The target was a TNase-like domain-containing protein from unclassified Rhodospirillales, or possibly a single domain of that protein. Its binding site spanned helices and loops, with hydrophobic side chains bordered by charged and polar ones.

Target sequence: MSIKALIGTALCLAAAFPVHAEEITGPATVIEGDLLEINGRRIRLYGIDAPDMDQVCLSKKGEEYRCGDHAMRHVTVMVGKTPLTCKGEANDERGNLIAVCRMRFLDINEYIVVDGWALAYREHGDEYVRAETVAKAQHSGLWRGSTFVMPWEWRAGKR

The starting design was a 65-residue minibinder with an acidic N-terminal loop and two helices: DDDDDDDEGSERSRSIRRTLIYIFEQLDIAEEEGASSEVIDELERLGEEFWESAYRRRRELALSQ

The predicted pose of the binder on its target:
Amino acid sequence: MSIKALIGTALCLAAAFPVHAEEITGPATVIEGDLLEINGRRIRLYGIDAPDMDQVCLSKKGEEYRCGDHAMRHVTVMVGKTPLTCKGEANDERGNLIAVCRMRFLDINEYIVVDGWALAYREHGDEYVRAETVAKAQHSGLWRGSTFVMPWEWRAGKR
Amino acid sequence: DDDDDDDEGSERSRSIRRTLIYIFEQLDIAEEEGASSEVIDELERLGEEFWESAYRRRRELALSQ
Repeated sequence: MSIKALIGTALCLAAAFPVHAEEITGPATVIEGDLLEINGRRIRLYGIDAPDMDQVCLSKKGEEYRCGDHAMRHVTVMVGKTPLTCKGEANDERGNLIAVCRMRFLDINEYIVVDGWALAYREHGDEYVRAETVAKAQHSGLWRGSTFVMPWEWRAGKR
Repeated sequence: DDDDDDDEGSERSRSIRRTLIYIFEQLDIAEEEGASSEVIDELERLGEEFWESAYRRRRELALSQ
């Protein structure tokens, strides 16, 4: 491919996508079950959607509990002080990096879903749909209780 | 109080978490002690194998109903 063709191709790709992935490493503060902060950088976990902090769900006994707060606390314990490495190529509407985060070898986006504290978010992709299926079948996390409102529906005002 | 088997209360989830924490601690110790990259790679490989095995078993149980 000629040098001009390569330059043209690279320019088209740069116009459609970020030039390079953003990568950040460090211990995280967990803000929500799917929102972290590392070194002042806010990170939205790619492909998953956790209940918002104000969201309530129903327990197995039909009693309300703050499932968004529970999800946040579970992720906090899960990651502890271990540095995460987060990599993403896009930002959401609020400027948060949309990323997959790893704790050493472990994809924590997958881990959160398989423990049942976030749903697979198909608007991003289907990478975590299998993990959600496992969480449902094992009645893990959110799936222990009765029916719950999807986080995206909760944000739209459904109760 | 009324949900003693949430994701932190599930014995299977707690067991997996304990094992992952142990593996991460061994990696931390090895790095602090200056272990070779070969040792670090082997510990990471064992951790990956553990996670894949745990995930595969969860998936198999889910499919078997």

All structures and binding outcomes described here were computed by a predictive model, and none was measured.

At the start, L20 and F24 on the binder's first helix lay against target F105 and L106, while binder R17 formed a salt bridge with target D115. On the second helix, W51 and Y55 both met target V114.

## Candidate 1: A62D

What A62D produced was unaltered predicted binding. Near the end of the second helix, alanine had only grazed target V134, A137 and Q138, and aspartate made no lasting contact. The position seemed to contribute little, and the edit was not kept.

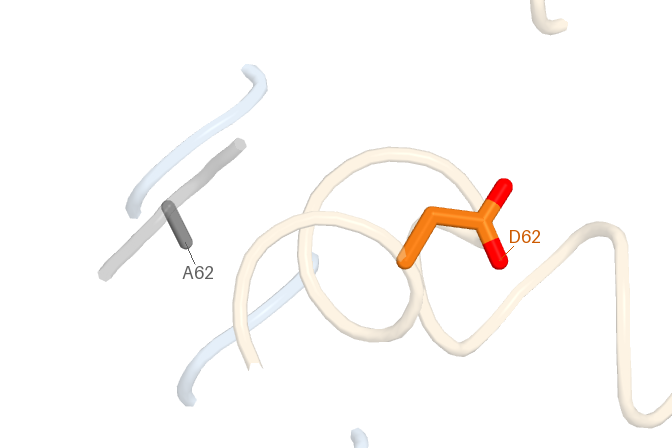
A62D, with the old binder overlaid on the new pose, the old side chain gray and the new one orange; target residues, blue in close-ups, were too distant to draw. In every panel, a dashed line is a polar contact in that particular model; the description keeps to bonds found in a majority of the models.

## Candidate 2: F24D, Y55I, R58F

Together, F24D, Y55I and R58F were predicted to make the binder bind worse. F24 had covered target M103 through L106, Y55 had touched target V114 and A131, and R58 had made a salt bridge with target D115 and a hydrogen bond to the V114 backbone. The candidate could not be placed reliably, so its contacts were unknown. Putting a charge against a largely hydrophobic loop was a plausible cost, but any of the edits could have contributed. All were dropped.

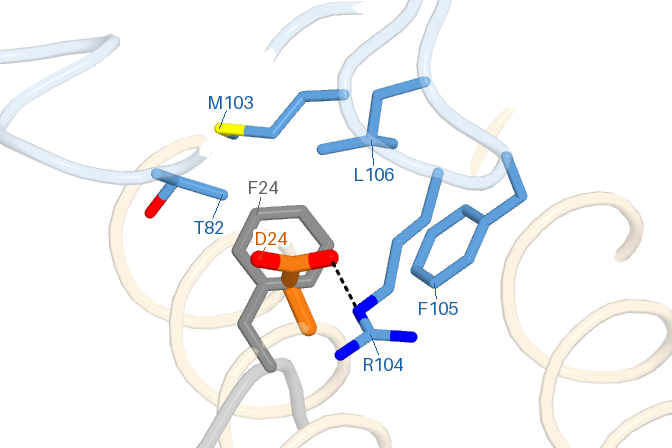
F24D beside target T82 and M103 through L106.

## Candidate 3: D28R

Carrying D28R, the binder was predicted to bind far better than the starting design, and it became the best design so far. On the first helix, D28 had formed a salt bridge with target R104, whereas arginine had no steady partner.

Elsewhere, binder S10 and S13 gained hydrogen bonds to the target's H139 backbone and S140, respectively, and binder L20 reached target M78. Binder I23 lost its contact with target F105, and W51 its hydrogen bond to target E110. The benefit may therefore have come from the interface settling differently, a reminder that a salt bridge is not always worth preserving.

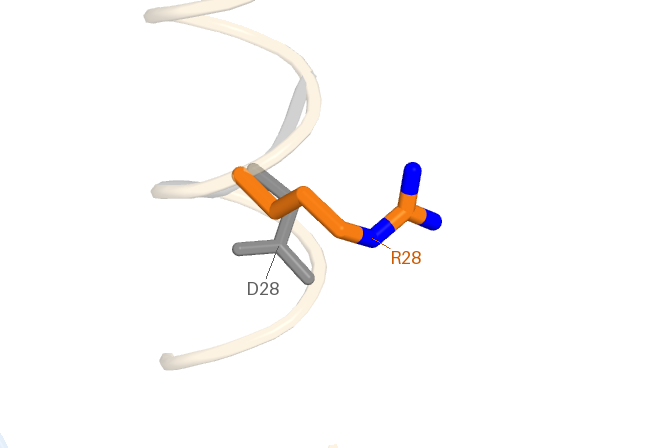
D28R, with the old binder overlaid on the new pose and no target residue near enough to draw.

## Candidate 4: R17P, F24L, R56K

Scoring R17P, F24L and R56K suggested far poorer binding, and they were discarded. No dependable pose emerged. Previously, R17 had paired with target D115, F24 had nestled against target M78 and M103 through L106, and R56 had lacked a stable contact. Proline could have both removed the salt bridge and disrupted the first helix, although its effect was not isolated.

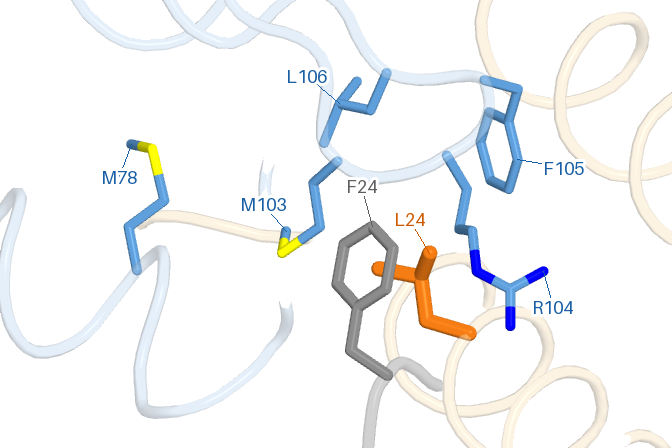
F24L beside target M78 and M103 through L106.

## Candidate 5: R59K

When the binder took on R59K, the modelled result was no change in binding. Both side chains, on the second helix, rested against target R130 and V134. Lysine avoided arginine's close approach to the positive charge of R130, but this brought no evident benefit, and R59 stayed.

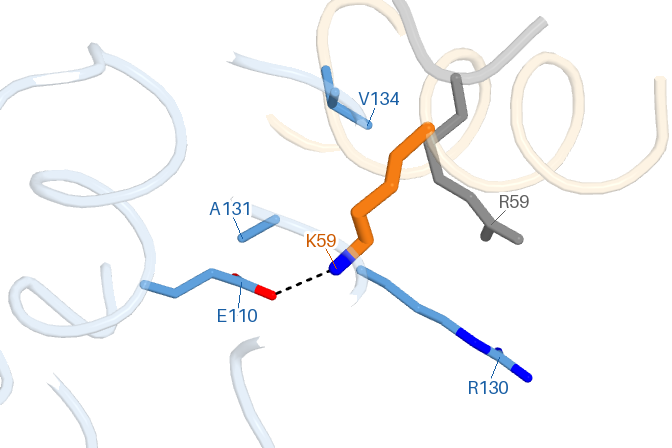
R59K with target E110, R130, A131 and V134.

## Candidate 6: D2H, D5E, L61Y

D2H, D5E and L61Y produced essentially unaltered predicted binding. In the binder's loop, position 2 lost a salt bridge with target R144, and position 5 let go of target K60 and R144. However, binder D7 picked up a bridge to R144, suggesting that neighbouring acidic residues could substitute for one another. On the second helix, Y61 lay against target Q138, which leucine had only brushed. None of the edits was retained.

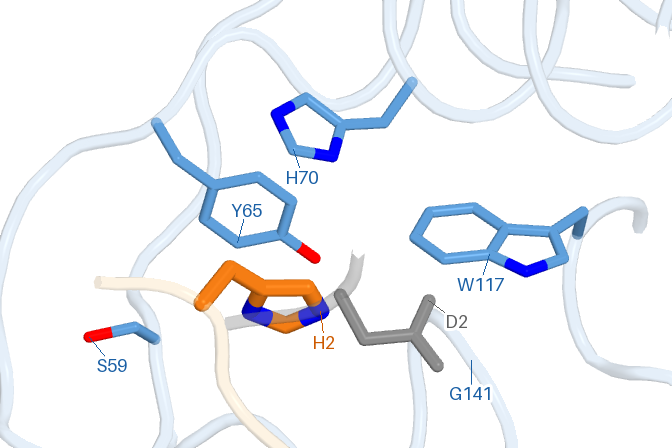
D2H, with the old binder overlaid on the new pose, and target S59, Y65, H70, W117 and G141.

## Candidate 7: E44D, E48K, R58M

In the prediction, E44D, E48K and R58M made the binder bind far better, and all three second-helix edits were carried forward. D44 preserved a salt bridge with target R104, and K48 leaned on target F105 as glutamate had. M58 kept arginine's contacts with target V134 and Q138 and added V114.

Methionine's flexible, nonpolar chain plausibly suited those two valines, but no edit could be credited alone. New packing also appeared farther away, with binder D6, D7 and R17 meeting target R144, H139 and H74, respectively.

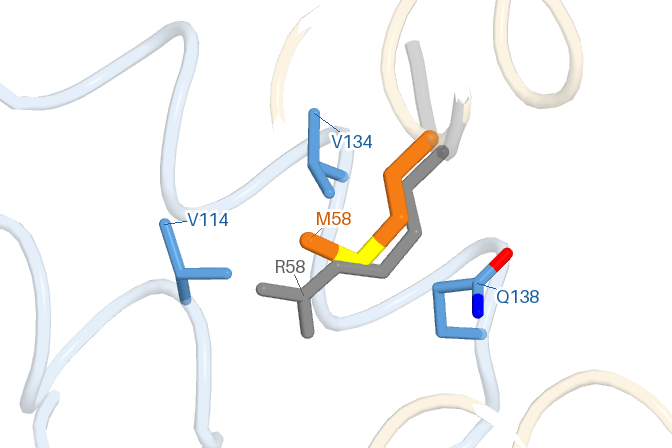
R58M with target V114, V134 and Q138.

## Candidate 8: R59K

Carrying R59K on this new background, the binder was expected to bind like the best design so far. Lysine again kept the contacts with target R130 and V134 without the close pairing of like charges. Binder Y55 gained a hydrogen bond to target E110, while binder D6 lost its packing against target R144. Arginine was retained.

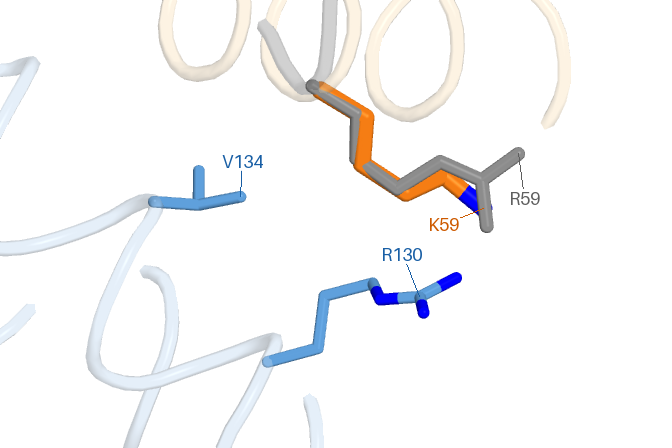
R59K with target R130 and V134.

## Candidate 9: D6N, R12L, R17Q

Scoring D6N, R12L and R17Q suggested poorer binding, so they were set aside. In the loop, N6 lost aspartate's salt bridge with target R144. On the first helix, L12 lost a hydrogen bond to target Q138, and Q17 only skimmed target D115, arginine's salt-bridge partner. A new bridge from binder D3 to target K61 apparently did not offset these combined losses.

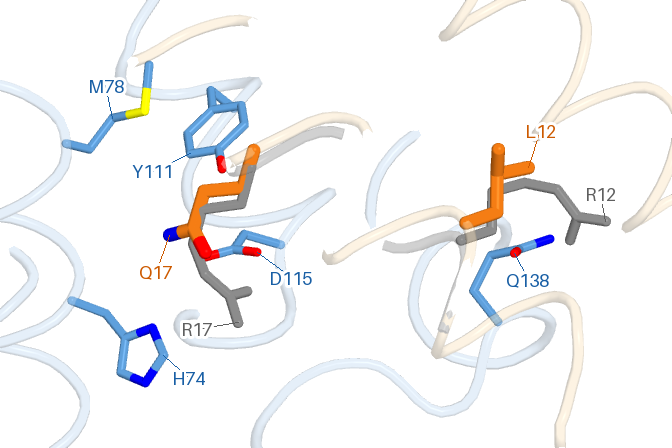
R17Q and R12L with target H74, M78, Y111, D115 and Q138.

## Candidate 10: F24M

With F24M, the computed result was no change in binding. Methionine still covered target M103 through L106, though it lost M78. Binder R17 and R28 gained contacts with target Y111 and K81, respectively. A sizeable hydrophobic side chain thus seemed sufficient even without a ring, but F24 remained in place.

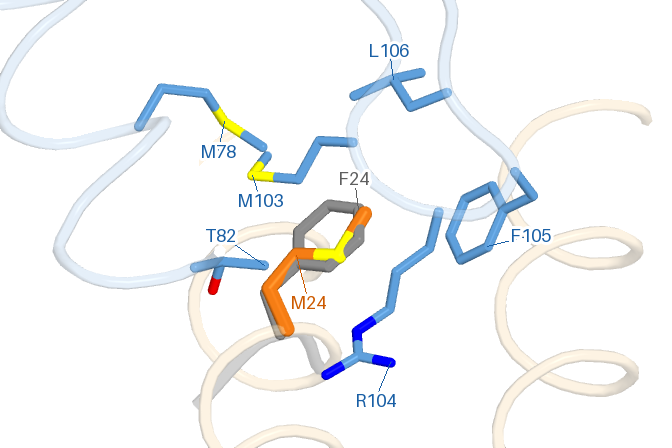
F24M with target M78, T82 and M103 through L106.

## Candidate 11: K48L

What K48L produced was far weaker predicted binding, and it was rejected. Lysine and leucine both rested on target F105, so the contacts did not explain the drop. Facing an aromatic residue did not mean that this position favored a more hydrophobic side chain.

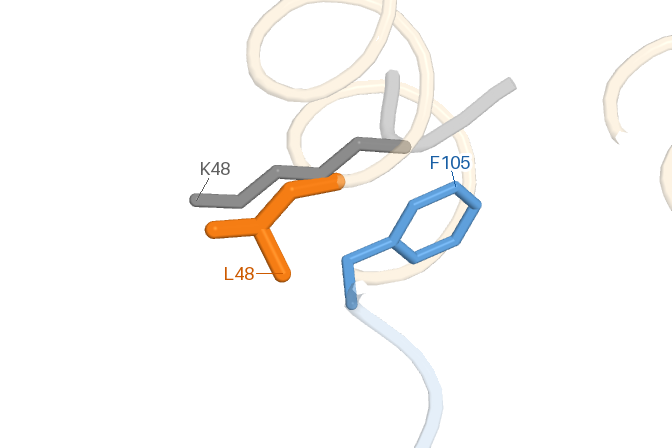
K48L beside target F105.

## Candidate 12: L20E

L20E was predicted to make the binder bind far worse, and was not adopted. Leucine had sat among target M78, F105 and Y111, whereas the glutamate variant had no trustworthy placement. The likely reason was the cost of stripping water from a carboxylate in a hydrophobic patch.

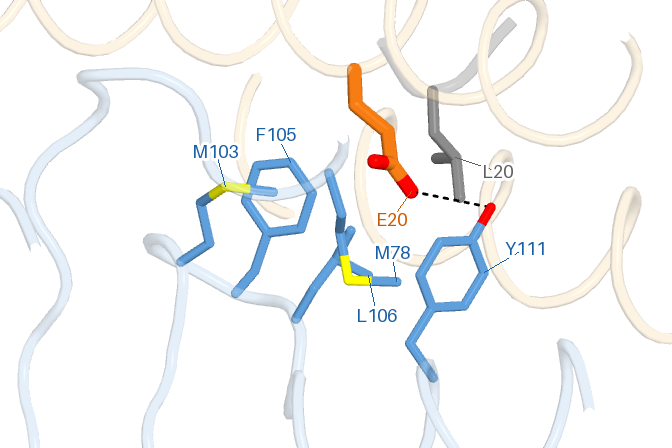
L20E with target M78, M103, F105, L106 and Y111.

## Candidate 13: G9H, S10G, K48V

Carrying G9H, S10G and K48V, the binder was modelled to bind far worse than the best design so far. Early in the first helix, H9 gained packing against target Q138 and H139, but G10 lost serine's hydrogen bonds to their backbones. The binder's loop also lost contacts with target K60 and R144, while V48 still touched target F105. Glycine may have loosened the helix, or replacing K48 may again have been costly. The edits were dropped.

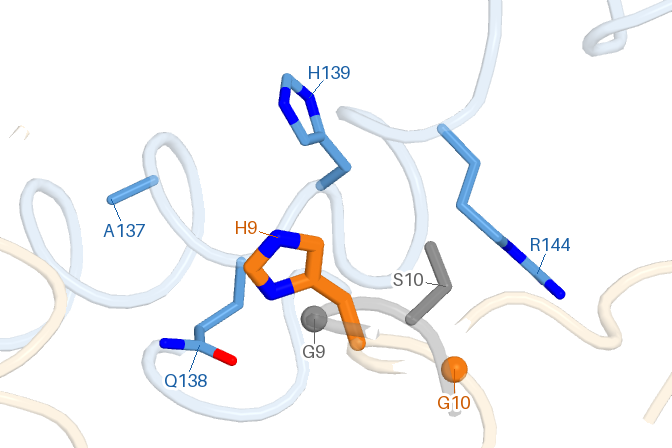
G9H and S10G with target A137, Q138, H139 and R144.

## Candidate 14: K48R

Scoring K48R suggested unchanged binding, so K48 stayed. Arginine met target F105 just as lysine had. Set beside the leucine and valine variants, this hinted that a long side chain with a charged tip suited the position better than a compact hydrophobic one.

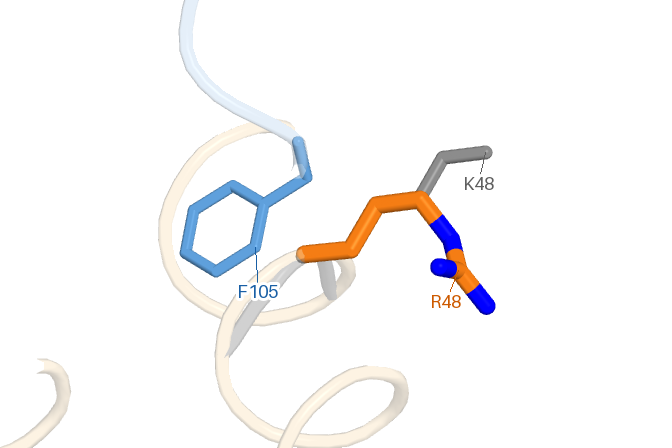
K48R beside target F105.

## Candidate 15: L20T, I21W, L27K

When the binder took on L20T, I21W and L27K, the predicted result was a large loss of binding. L20 had touched target M78, F105 and Y111, I21 had met target M78, and L27 had lain against target R104. The binder now adopted a different pose, in which none of the replacements held a contact. Together they probably spoiled the fit of the first helix's hydrophobic face, and none was kept.

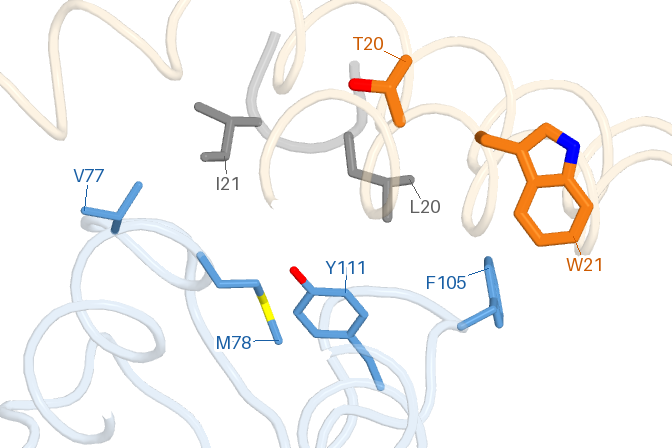
L20T and I21W with target V77, M78, F105 and Y111.

## Candidate 16: Y55P

Y55P produced far weaker computed binding and was discarded. Tyrosine had spanned target E110, V114 and V134, while the proline variant could not be positioned with confidence. Proline lacks both that broad ring and a backbone hydrogen-bond donor, so it may have cost packing and distorted the second helix.

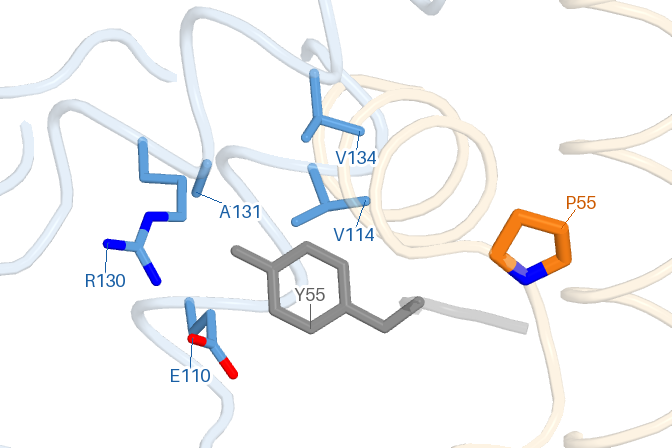
Y55P, overlaid on the earlier design's pose, with target E110, V114, R130, A131 and V134.

## The resulting design

The best design overall was candidate 7, which carried D28R, E44D, E48K and R58M. It had a confidently modelled interface and was predicted to bind far better than the start.

Final sequence: DDDDDDDEGSERSRSIRRTLIYIFEQLRIAEEEGASSEVIDELDRLGKEFWESAYRRMRELALSQ

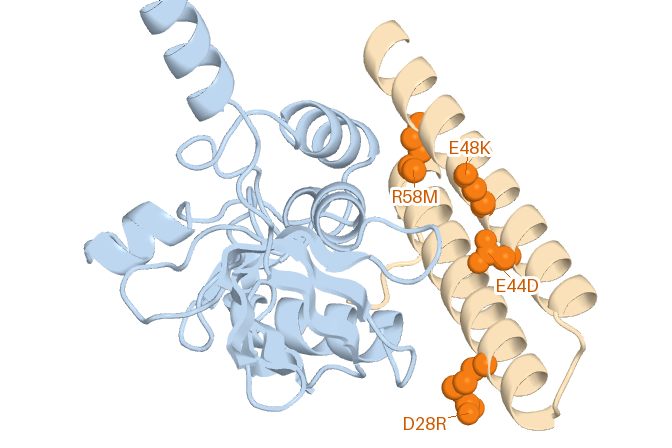
The whole final complex, with the target pale blue, the binder pale orange and side chains that differ from the start as orange spheres.

## What the predictions favored

The predictions favored hydrophobic side chains at binder positions 20, 21 and 24, facing the target patch around M78 and F105, with phenylalanine or methionine serving at 24. On the second helix, W51, Y55 and M58 extended this packing across target Y111, V114 and V134. Position 48 did well with lysine or arginine, and position 28 did better with arginine than aspartate despite having no steady partner.

Around that core, the favored design paired binder R17 with target D115, binder E31 and D44 with target R104, and its acidic loop with target R144. Binder S10, R12 and S13 hydrogen-bonded to target Q138 through S140, although none of these polar links was tested alone. The predictions argued against a negative charge at 20, leucine at 48 and proline in the contacting helices and, less certainly, against aspartate at 24, valine at 48 or removing several polar contacts at once.